Mutating a nanobody against the probable GTP-binding protein EngB

The nanobody covered a mostly helical surface of the probable GTP-binding protein EngB, where aliphatic side chains and tyrosines lay among charged groups. All structures and binding effects described here were computed by a predictive model, and none was measured in a laboratory.

Target sequence: MIINQSEFSVSAVKASQYPEGGLDEIALAGRSNVGKSSFINTLLQRKNLARTSSSPGKTQTLNFYRVDSDQADFYLVDVPGYGYAKVSKKQREEFGEMIQDYLETRAYLKGLILMIDGRHEPTVDDIAMYDYAQYLNLPILLVATKMDKIKKNAFNKTEAAFRKHLNLNKDNVTFLPFSSVTKLNVDQVKDWIQARLYEE

Starting nanobody: EVQLVESGGRLVRTGGSLRLSCAASGLTSSIPAESWFRQAPGKEREVVADILPLSGYTWHADFVKGRFTISRDNAKNTVYLQMNSLKPEDTAVYYCARSNGLFPSDPDHWGQGTQVTVSS

In silico complex, binder last:
């Protein structure tokens, strides 16, 4: 897959604001500060397309990035980072509803990329998101981020830690170590996305 | 409108066992996550165990070292904490907690607590 063009399209908090036109969608999820913006920019070969800004009290949105490639055109859907502690109870409830509504009802959603910091074991929130994606029977790419910060001979230990908390022996989940710094497995991420866009 | 009621806390001897219960009532249309927390006098509240009802996944804090087991009876909408090999350090008020959102790290609802006291 060769990315020809990418651009921010729209922010949405409810279904009436989602893009029209029927393009397939790949969602990105992870805790705040997992490196999701760096992942988007690395994947799409851009410097500042996705921003890493996060402020208390700021409205959280789904951000749709249109991606035109030599294989297919699609949306990359940036789900707001979870686990941000400095928001009100009302804001947390609205955030959860927005994410659940999107993941449950969006017919064009073809898979979820779940990003977890590879330096740490999965958090309970990471496991809850994984469980929810499995409940919805979504294809899952499980990405261990920041793998440039651990030794290569420890990569199997990272996968083992993830297996301790997650069931990776299912047909709908793929595990990849990743780094925005070294661009580790960028092509394998693109291959996974391409395979989702050709599934029935 | 979600109400959580803990029960089963009492005085037990070191090495004893105890089972805590938390009955939930109210809205149950979300995908909840449920937890046990504890707070000893003069200490911060700390998570003891979590359960994710969709998968049955359970997590337990290291300080309970397989001595405690969280479980759930879906038909009764009740979460349990089986506590074995109790130590004086386990003396605390135990709270059940529930998140109505997707993410369990920020519980929305708390019970009133049940006192567990472990004597030497």
């Amino acid at each position: 897959m060769i990315i020809n063009q990418s651009e921010f399209s729209v922010s949405a908090v409810k279904a009436s604001q989602y893009p029209e036109g029927g393009l397939d969608e790949i969602a990105l999820a992870g805790r705040s500060n997992v490196g999701k913006s760096s992942f988007i920019n690395t994947l799409l070969q851009r410097k500042n397309l996705a921003r890493t800004s996060s402020s208390p009290g700021k409205t959280q949105t789904l951000n749709f990035y249109r991606v035109d490639s030599d294989q297919a055109d699609f949306y990359l859907v940036d789900v707001p980072g979870y686990g941000y502690a400095k928001v009100s109870k009302k804001q947390r409830e609205e955030f959860g509803e927005m994410i659940q509504d999107y993941l449950e009802t969006r017919a064009y959603l073809k898979g979820l990329i779940l990003m977890i910091d590879g330096r740490h074991e999965p958090t309970v929130d990471d496991i809850a998101m994984y469980d929810y994606a499995q409940y919805l029977n979504l294809p899952i790419l499980l990405v261990a981020t920041k793998m440039d910060k651990i030794k290569k001979n420890a990569f199997n230990k990272t996968e083992a830690a993830f297996r301790k908390h997650l069931n990776l022996n299912k047909d709908n989940v793929t595990f990849l170590p990743f780094s925005s710094v070294t661009k580790l497995n960028v092509d394998q991420v693109k291959d996974w996305i391409q395979a989702r866009l050709y599934e029935e | 409108e979600v109400q959580l009621v803990e029960s089963g806390g009492r005085l037990v001897r070191t090495g004893g066992s105890l089972r805590l219960s938390c009955a939930a009532s109210g809205l149950t249309s979300s995908i909840p996550a449920e937890s046990w927390f504890r707070q000893a006098p003069g200490k911060e509240r700390e998570v003891v165990a979590d359960i994710l009802p969709l998968s049955g996944y359970t997590w337990h804090a290291d300080f309970v070292k397989g001595r405690f087991t969280i479980s759930r009876d879906n038909a009764k909408n009740t979460v349990y904490l089986q506590m074995n090999s109790l130590k004086p350090e386990d003396t605390a008020v135990y709270y059940c907690a529930r998140s109505n959102g997707l993410f369990p790290s920020d519980p929305d609802h708390w019970g009133q607590g049940t006192q567990v006291t472990v004597s030497s």

Residues are numbered sequentially along each chain, not by an antibody scheme. In the starting nanobody, Ile31 of CDR1 touched target Tyr132, while CDR2 lay along the target helix from Ile127 to Tyr135 and reached His165. In CDR3, Phe103 rested against target Tyr82, Asp125 and Met129. Each trial mutated the best design so far, called the template.

Trial 1. With F103V, P104H, D106W and H109Q, predicted affinity fell steeply. Alongside Phe103, the template's Pro104 had touched target Val124 and Asp125, and its Asp106 had met target Arg92. The mutant could not be placed reliably. Lost CDR3 packing was a plausible cause, but no single mutation could be blamed.

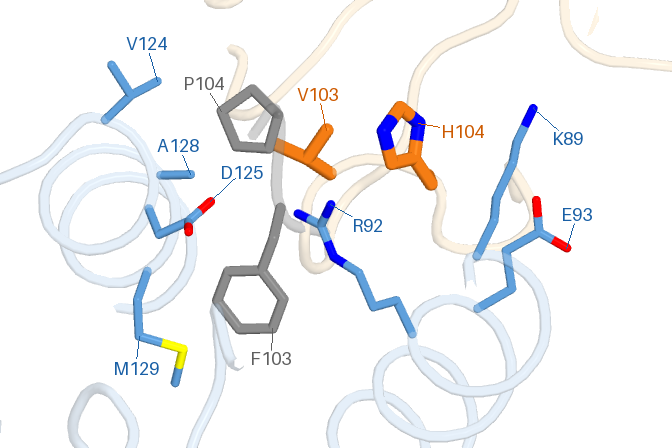
F103V and P104H near target Val124, Asp125 and Met129, with old side chains gray, new ones orange and target residues blue. Here and below, any dashes link polar atoms that lie close in one sampled model; a bond that most other predictions lack is treated as absent in the text.

Trial 2. L52M and F103M left predicted affinity about the same. Binder Met52 kept leucine's contacts with target Ile127 and Ala128 and added Asp131. Binder Met103 retained target Tyr82 and Asp125 but exchanged Met129 for Gly83 and Arg92, suggesting that a long, flexible hydrophobe could stand in for the ring. Neither mutation was kept.

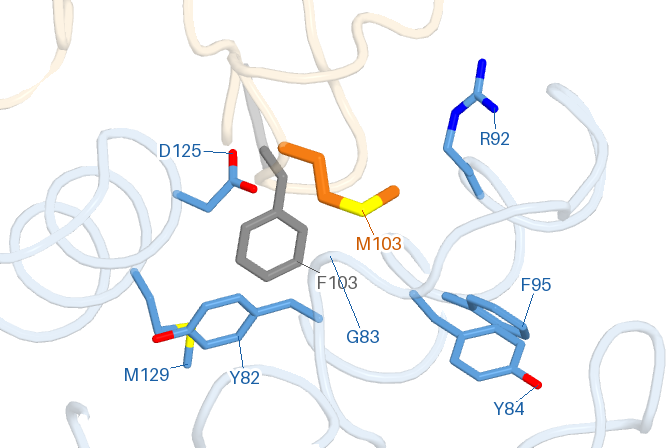
F103M among target Tyr82, Arg92, Asp125 and Met129.

Trial 3. Y57L, F103K, S105I and D108Y were predicted to impair binding severely. They removed the hydroxyls of binder Tyr57 and Ser105, hydrogen-bond partners of target His165 and Asp125 respectively, and put a charge in a largely nonpolar site. Any of these changes might explain why no dependable complex emerged.

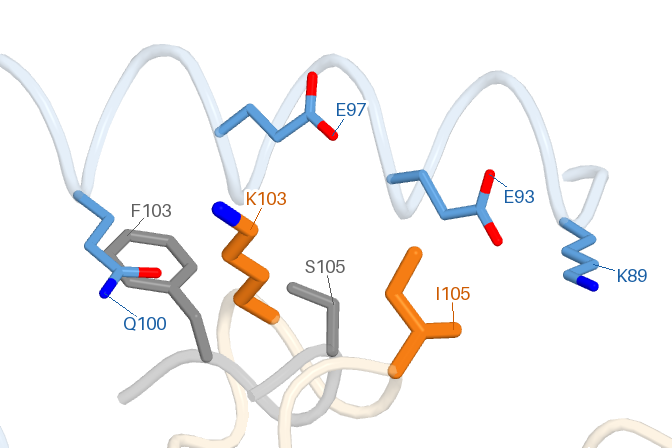
F103K and S105I near target Lys89, Glu93 and Glu97, with the old binder overlaid on the new pose.

Trial 4. After I31W and L102V, predicted affinity was essentially unchanged. Both binder positions kept their contact with target Tyr132. The tryptophan also reached target Tyr135 and hydrogen-bonded to Glu104, and the valine added target Ala128. These extra contacts brought no net benefit, so the template stood.

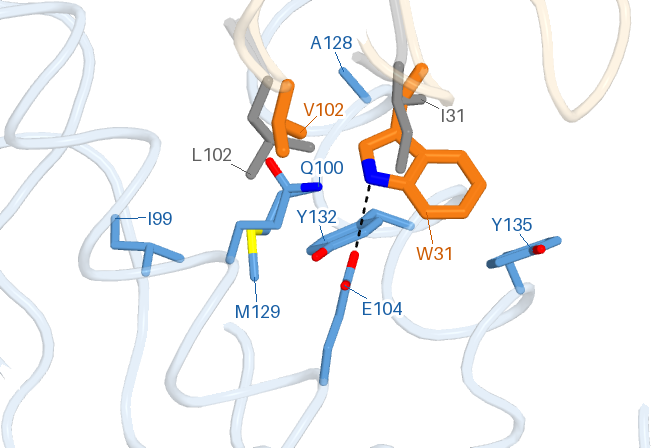
I31W and L102V beside target Glu104, Ala128, Tyr132 and Tyr135.

Trial 5. Combining L52I, Y57L, F103H and D106E greatly decreased predicted affinity. All four original side chains had touched the target, and the mutant's position was uncertain. Histidine, although aromatic, may have been too polar to replace the binder's Phe103.

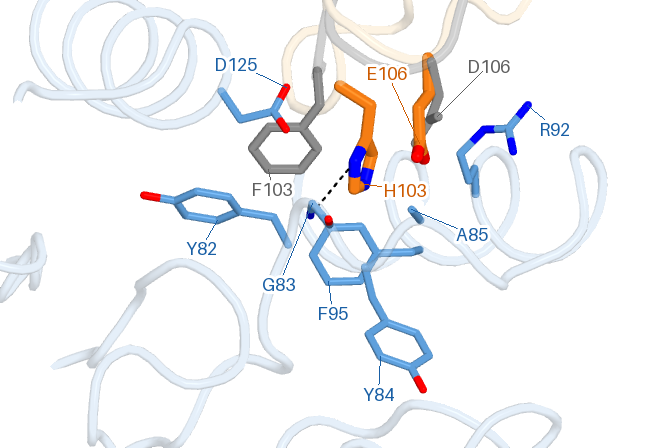
F103H and D106E near target Tyr82, Arg92 and Phe95.

Trial 6. With P32F and L102I, predicted affinity rose slightly. Binder Ile102 kept leucine's contact with target Tyr132 and added Gln100, which the new phenylalanine also grazed where proline had made no lasting contact. This packing may have outweighed the loss of the hydrogen bond from binder Tyr57 to target His165. Both mutations entered the template.

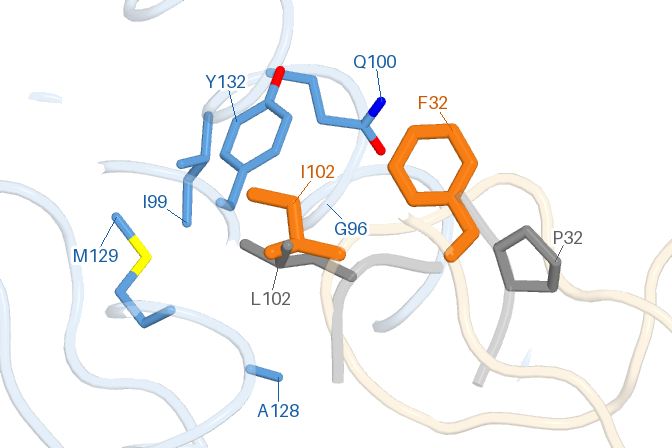
P32F and L102I beside target Gln100 and Tyr132.

Trial 7. I31T and D106S made little difference to predicted affinity and were not kept. The smaller threonine gave up isoleucine's packing against target Tyr132 and Tyr135. The serine lay against target Arg92, whereas aspartate had only brushed Lys89. Gains in CDR2, including the restored bond to target His165, may have compensated for the lost packing.

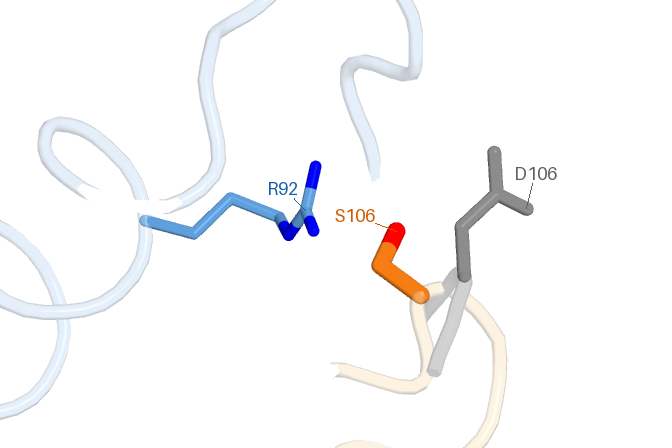
D106S and target Arg92, with the old binder overlaid on the new pose.

Trial 8. Predicted affinity fell sharply with S55K, I102N, P104L and S105E. In the template, Ser55 had hydrogen-bonded to target Asp131, while the isoleucine and proline had covered target Tyr132 and Val124. No credible binding mode remained, perhaps because polar and nonpolar contacts were disturbed together.

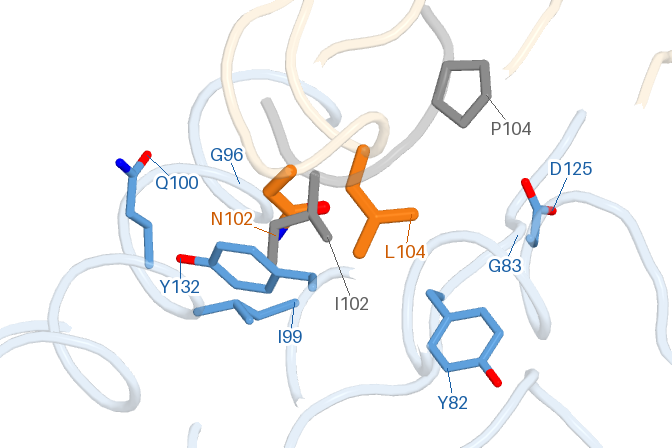
I102N and P104L near target Gln100, Asp125 and Tyr132.

Trial 9. S29G with D106S left predicted affinity level. Glancing contacts became hydrogen bonds, from the glycine backbone to target Tyr135 and from the new serine to target Lys89. Binder Ile31 lost target Tyr132, however, possibly cancelling the gains. The template was retained.

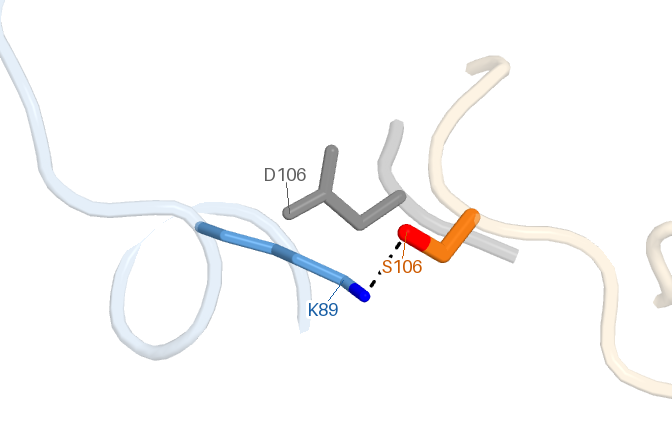
D106S beside target Lys89.

Trial 10. L52Y and F103L brought a large decrease in predicted affinity. The template's Phe103 had nestled among target Tyr82, Phe95, Ile99, Asp125 and Met129. Leucine may have underfilled this site, or tyrosine may have crowded target Ile127 and Ala128. The modelled complex was too uncertain to decide between them.

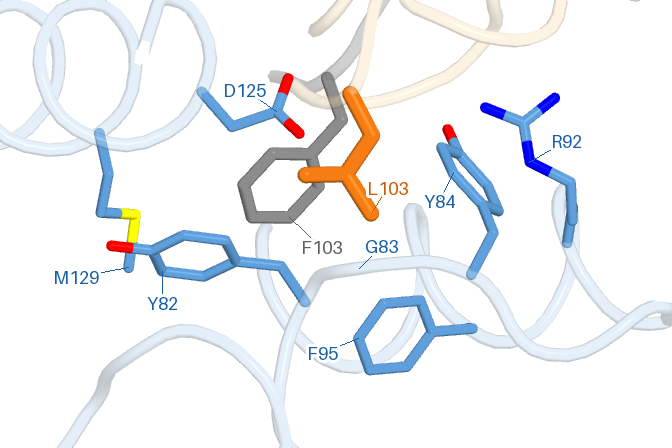
F103L near target Tyr82, Phe95 and Met129.

Trial 11. F103Y and P104D were predicted to impair binding greatly. They added a hydroxyl to the ring that had faced target Phe95 and Met129, and a carboxylate where proline had covered target Val124. No trustworthy structure resulted, but the cost of burying polar groups offered a likely reason.

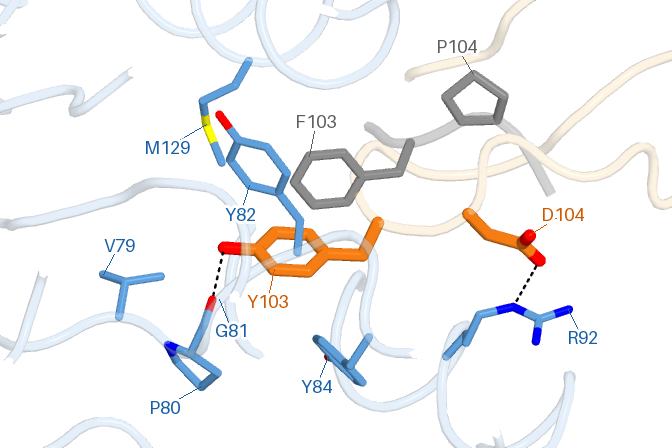
F103Y and P104D near target Tyr82, Arg92 and Met129.

Trial 12. With I31W and L52T, predicted affinity decreased. Tryptophan kept isoleucine's contacts and added target Asp131. Threonine hydrogen-bonded to that aspartate but lost leucine's packing against target Ile127 and Ala128. Since I31W had been tolerated in trial 4, this loss was the likelier cause. A new salt bridge from binder Asp106 to target Lys89 did not rescue the design.

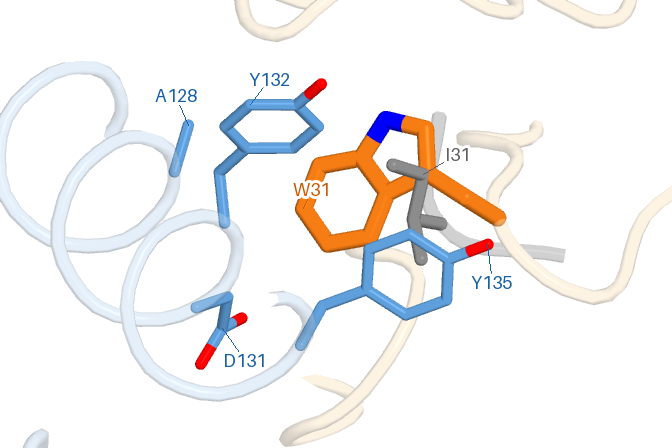
I31W beside target Asp131, Tyr132 and Tyr135.

Trial 13. Predicted affinity held steady after I31T and F32L. Binder Thr31 again lost both target tyrosines, but the neighboring leucine settled against target Tyr132, whereas phenylalanine had only grazed Gln100. One CDR1 position apparently covered for the other, and the template stayed.

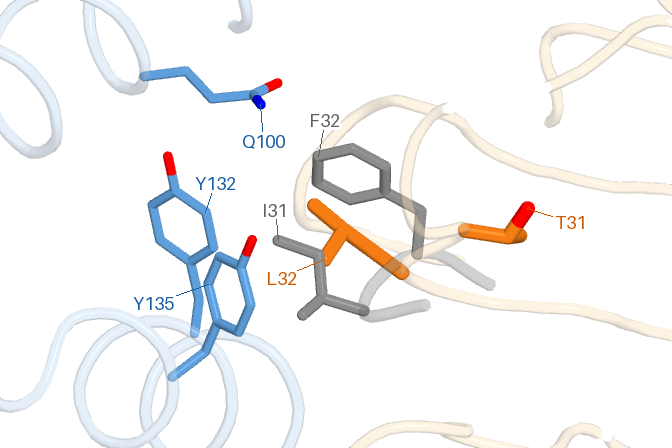
I31T and F32L near target Gln100, Tyr132 and Tyr135.

Trial 14. I31T paired with N100T scarcely altered predicted affinity. Binder Thr31 kept target Tyr135 but not Tyr132. Binder position 100, previously without a stable partner, made a backbone hydrogen bond to target Gln100. The exchange seemed even and was not carried forward.

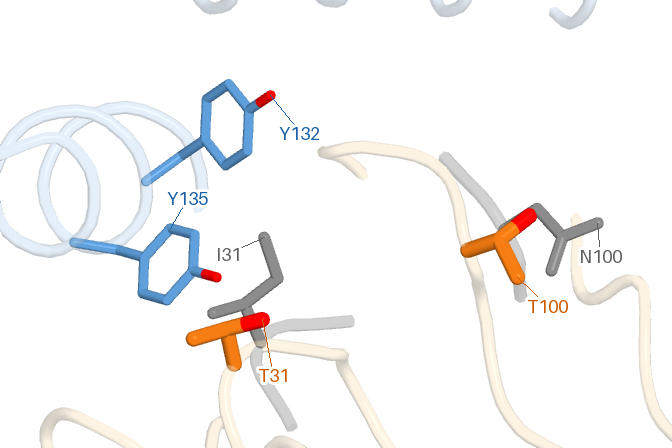
I31T and N100T with target Tyr132 and Tyr135.

Trial 15. F103E and S105D made predicted affinity fall far below the template's. The serine had only skimmed target Arg92, but the phenylalanine had packed extensively. Losing the ring and bringing negative charges toward target Asp125 probably both hurt, although the mutant had no well-defined placement.

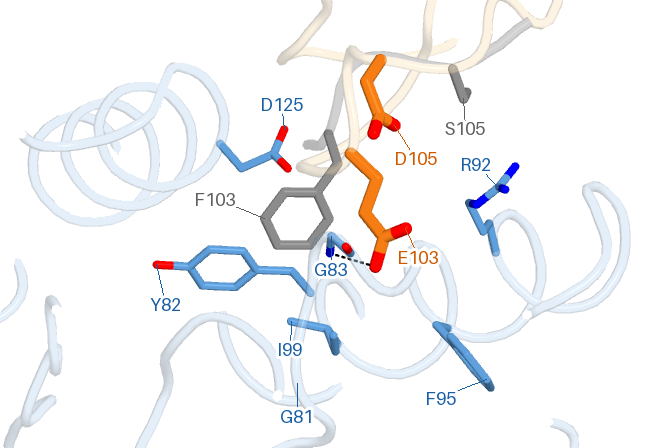
F103E and S105D near target Tyr82, Arg92 and Asp125.

Trial 16. After L52V and P104M, predicted affinity decreased drastically, and no convincing complex was found. Both replacements were hydrophobic, which suggested that shape mattered. Valine may have fallen short of target Ile127 and Ala128, and methionine lacked the ring that presumably stiffened CDR3 beside target Val124.

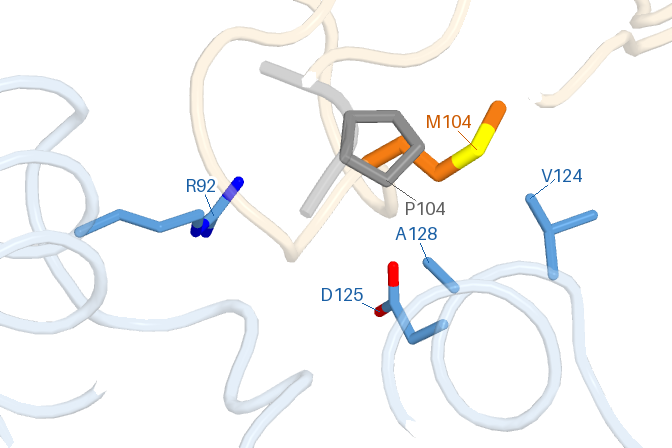
P104M near target Arg92, Val124, Asp125 and Ala128.

Trial 17. G101L and P107W were predicted to have little effect on binding. Leucine reached target Glu97 where glycine had brushed Gln100, while tryptophan lost proline's faint contact with target Lys89. Elsewhere, CDR1 gained contacts with target Tyr135 and binder Phe103 lost target Met129. Neither mutation was adopted.

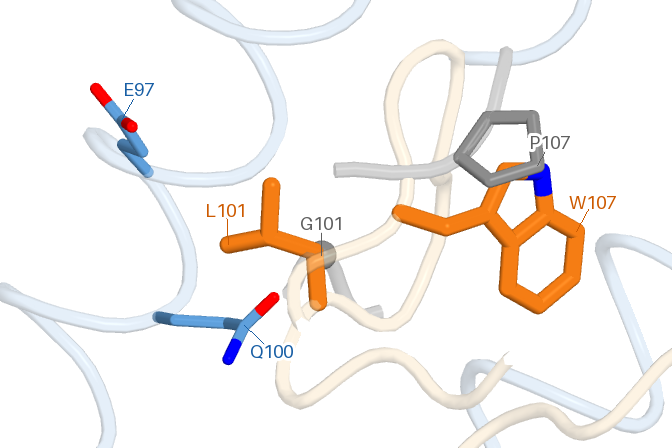
G101L and P107W with target Glu97 and Gln100.

Trial 18. With P53L and D106S, predicted affinity increased greatly, and the mutant became the template. Where aspartate had grazed target Lys89, serine packed against target Arg92 and hydrogen-bonded to it. Binder position 53 made no stable contact before or after, yet its CDR2 neighbors gained contacts with target Val124, Tyr132 and His165. Because D106S had appeared in two neutral trials, removing the proline may have helped by relaxing CDR2. Trial 7 had gained the same CDR2 contacts, though, so these did not explain the size of the increase.

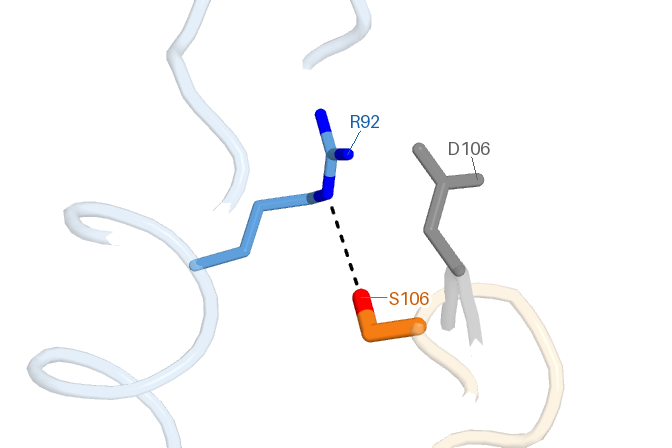
D106S and target Arg92, with the old binder overlaid on the new pose.

Trial 19. S29G, S30R, E34D and S99A were predicted to improve binding slightly and were kept. None of the original residues had engaged the target steadily, and of the new ones only arginine did, forming a salt bridge with target Glu104. This pairing was a plausible but unisolated contributor. Binder Ile102 also gained target Ala128, while binder Ser106 lost its hydrogen bond to target Arg92.

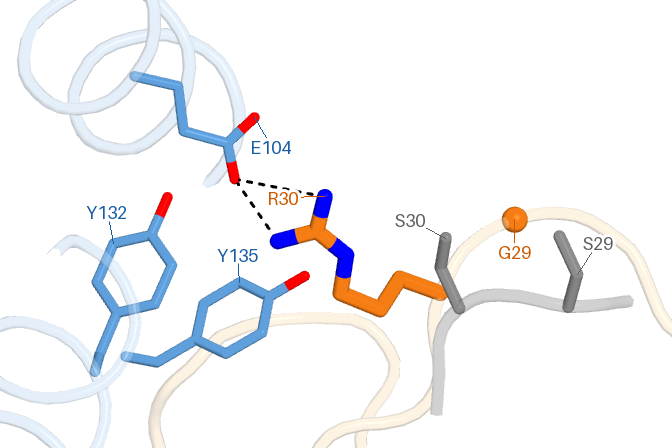
S29G and S30R near target Glu104, Tyr132 and Tyr135.

The best design came from trial 19 and carried S29G, S30R, P32F, E34D, P53L, S99A, L102I and D106S. Its predicted affinity was far above that of the starting nanobody, and its interface was modelled with moderate confidence.

Final sequence: EVQLVESGGRLVRTGGSLRLSCAASGLTGRIFADSWFRQAPGKEREVVADILLLSGYTWHADFVKGRFTISRDNAKNTVYLQMNSLKPEDTAVYYCARANGIFPSSPDHWGQGTQVTVSS

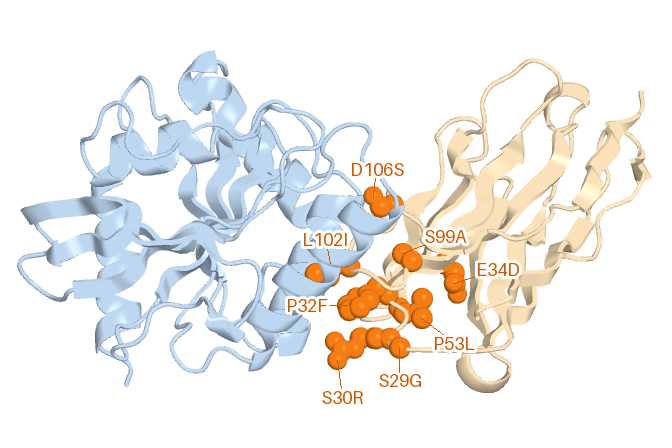
The final complex, with the target pale blue, the binder pale orange and side chains that differ from the start as orange spheres.

Against this target, the predictions favored a closely fitted hydrophobic center. They preferred phenylalanine at binder position 103, against target Tyr82, Phe95 and Met129, with methionine the only replacement tolerated. Proline suited binder position 104 beside target Val124, leucine or methionine suited position 52 over target Ile127 and Ala128, and an aliphatic residue suited position 102 by target Tyr132. Around this center, the best design retained hydrogen bonds from binder Ser55, Tyr57 and Ser105 to target Asp131, His165 and Asp125, respectively.

The predictions also favored binder Leu53 together with Ser106 and, more tentatively, Arg30 facing target Glu104, while allowing varied side chains at binder positions 31 and 32. They argued against small, polar or charged residues at binder position 103, against replacing Pro104, and against β-branched or aromatic residues at position 52, although each warning rested on mutations made in combination.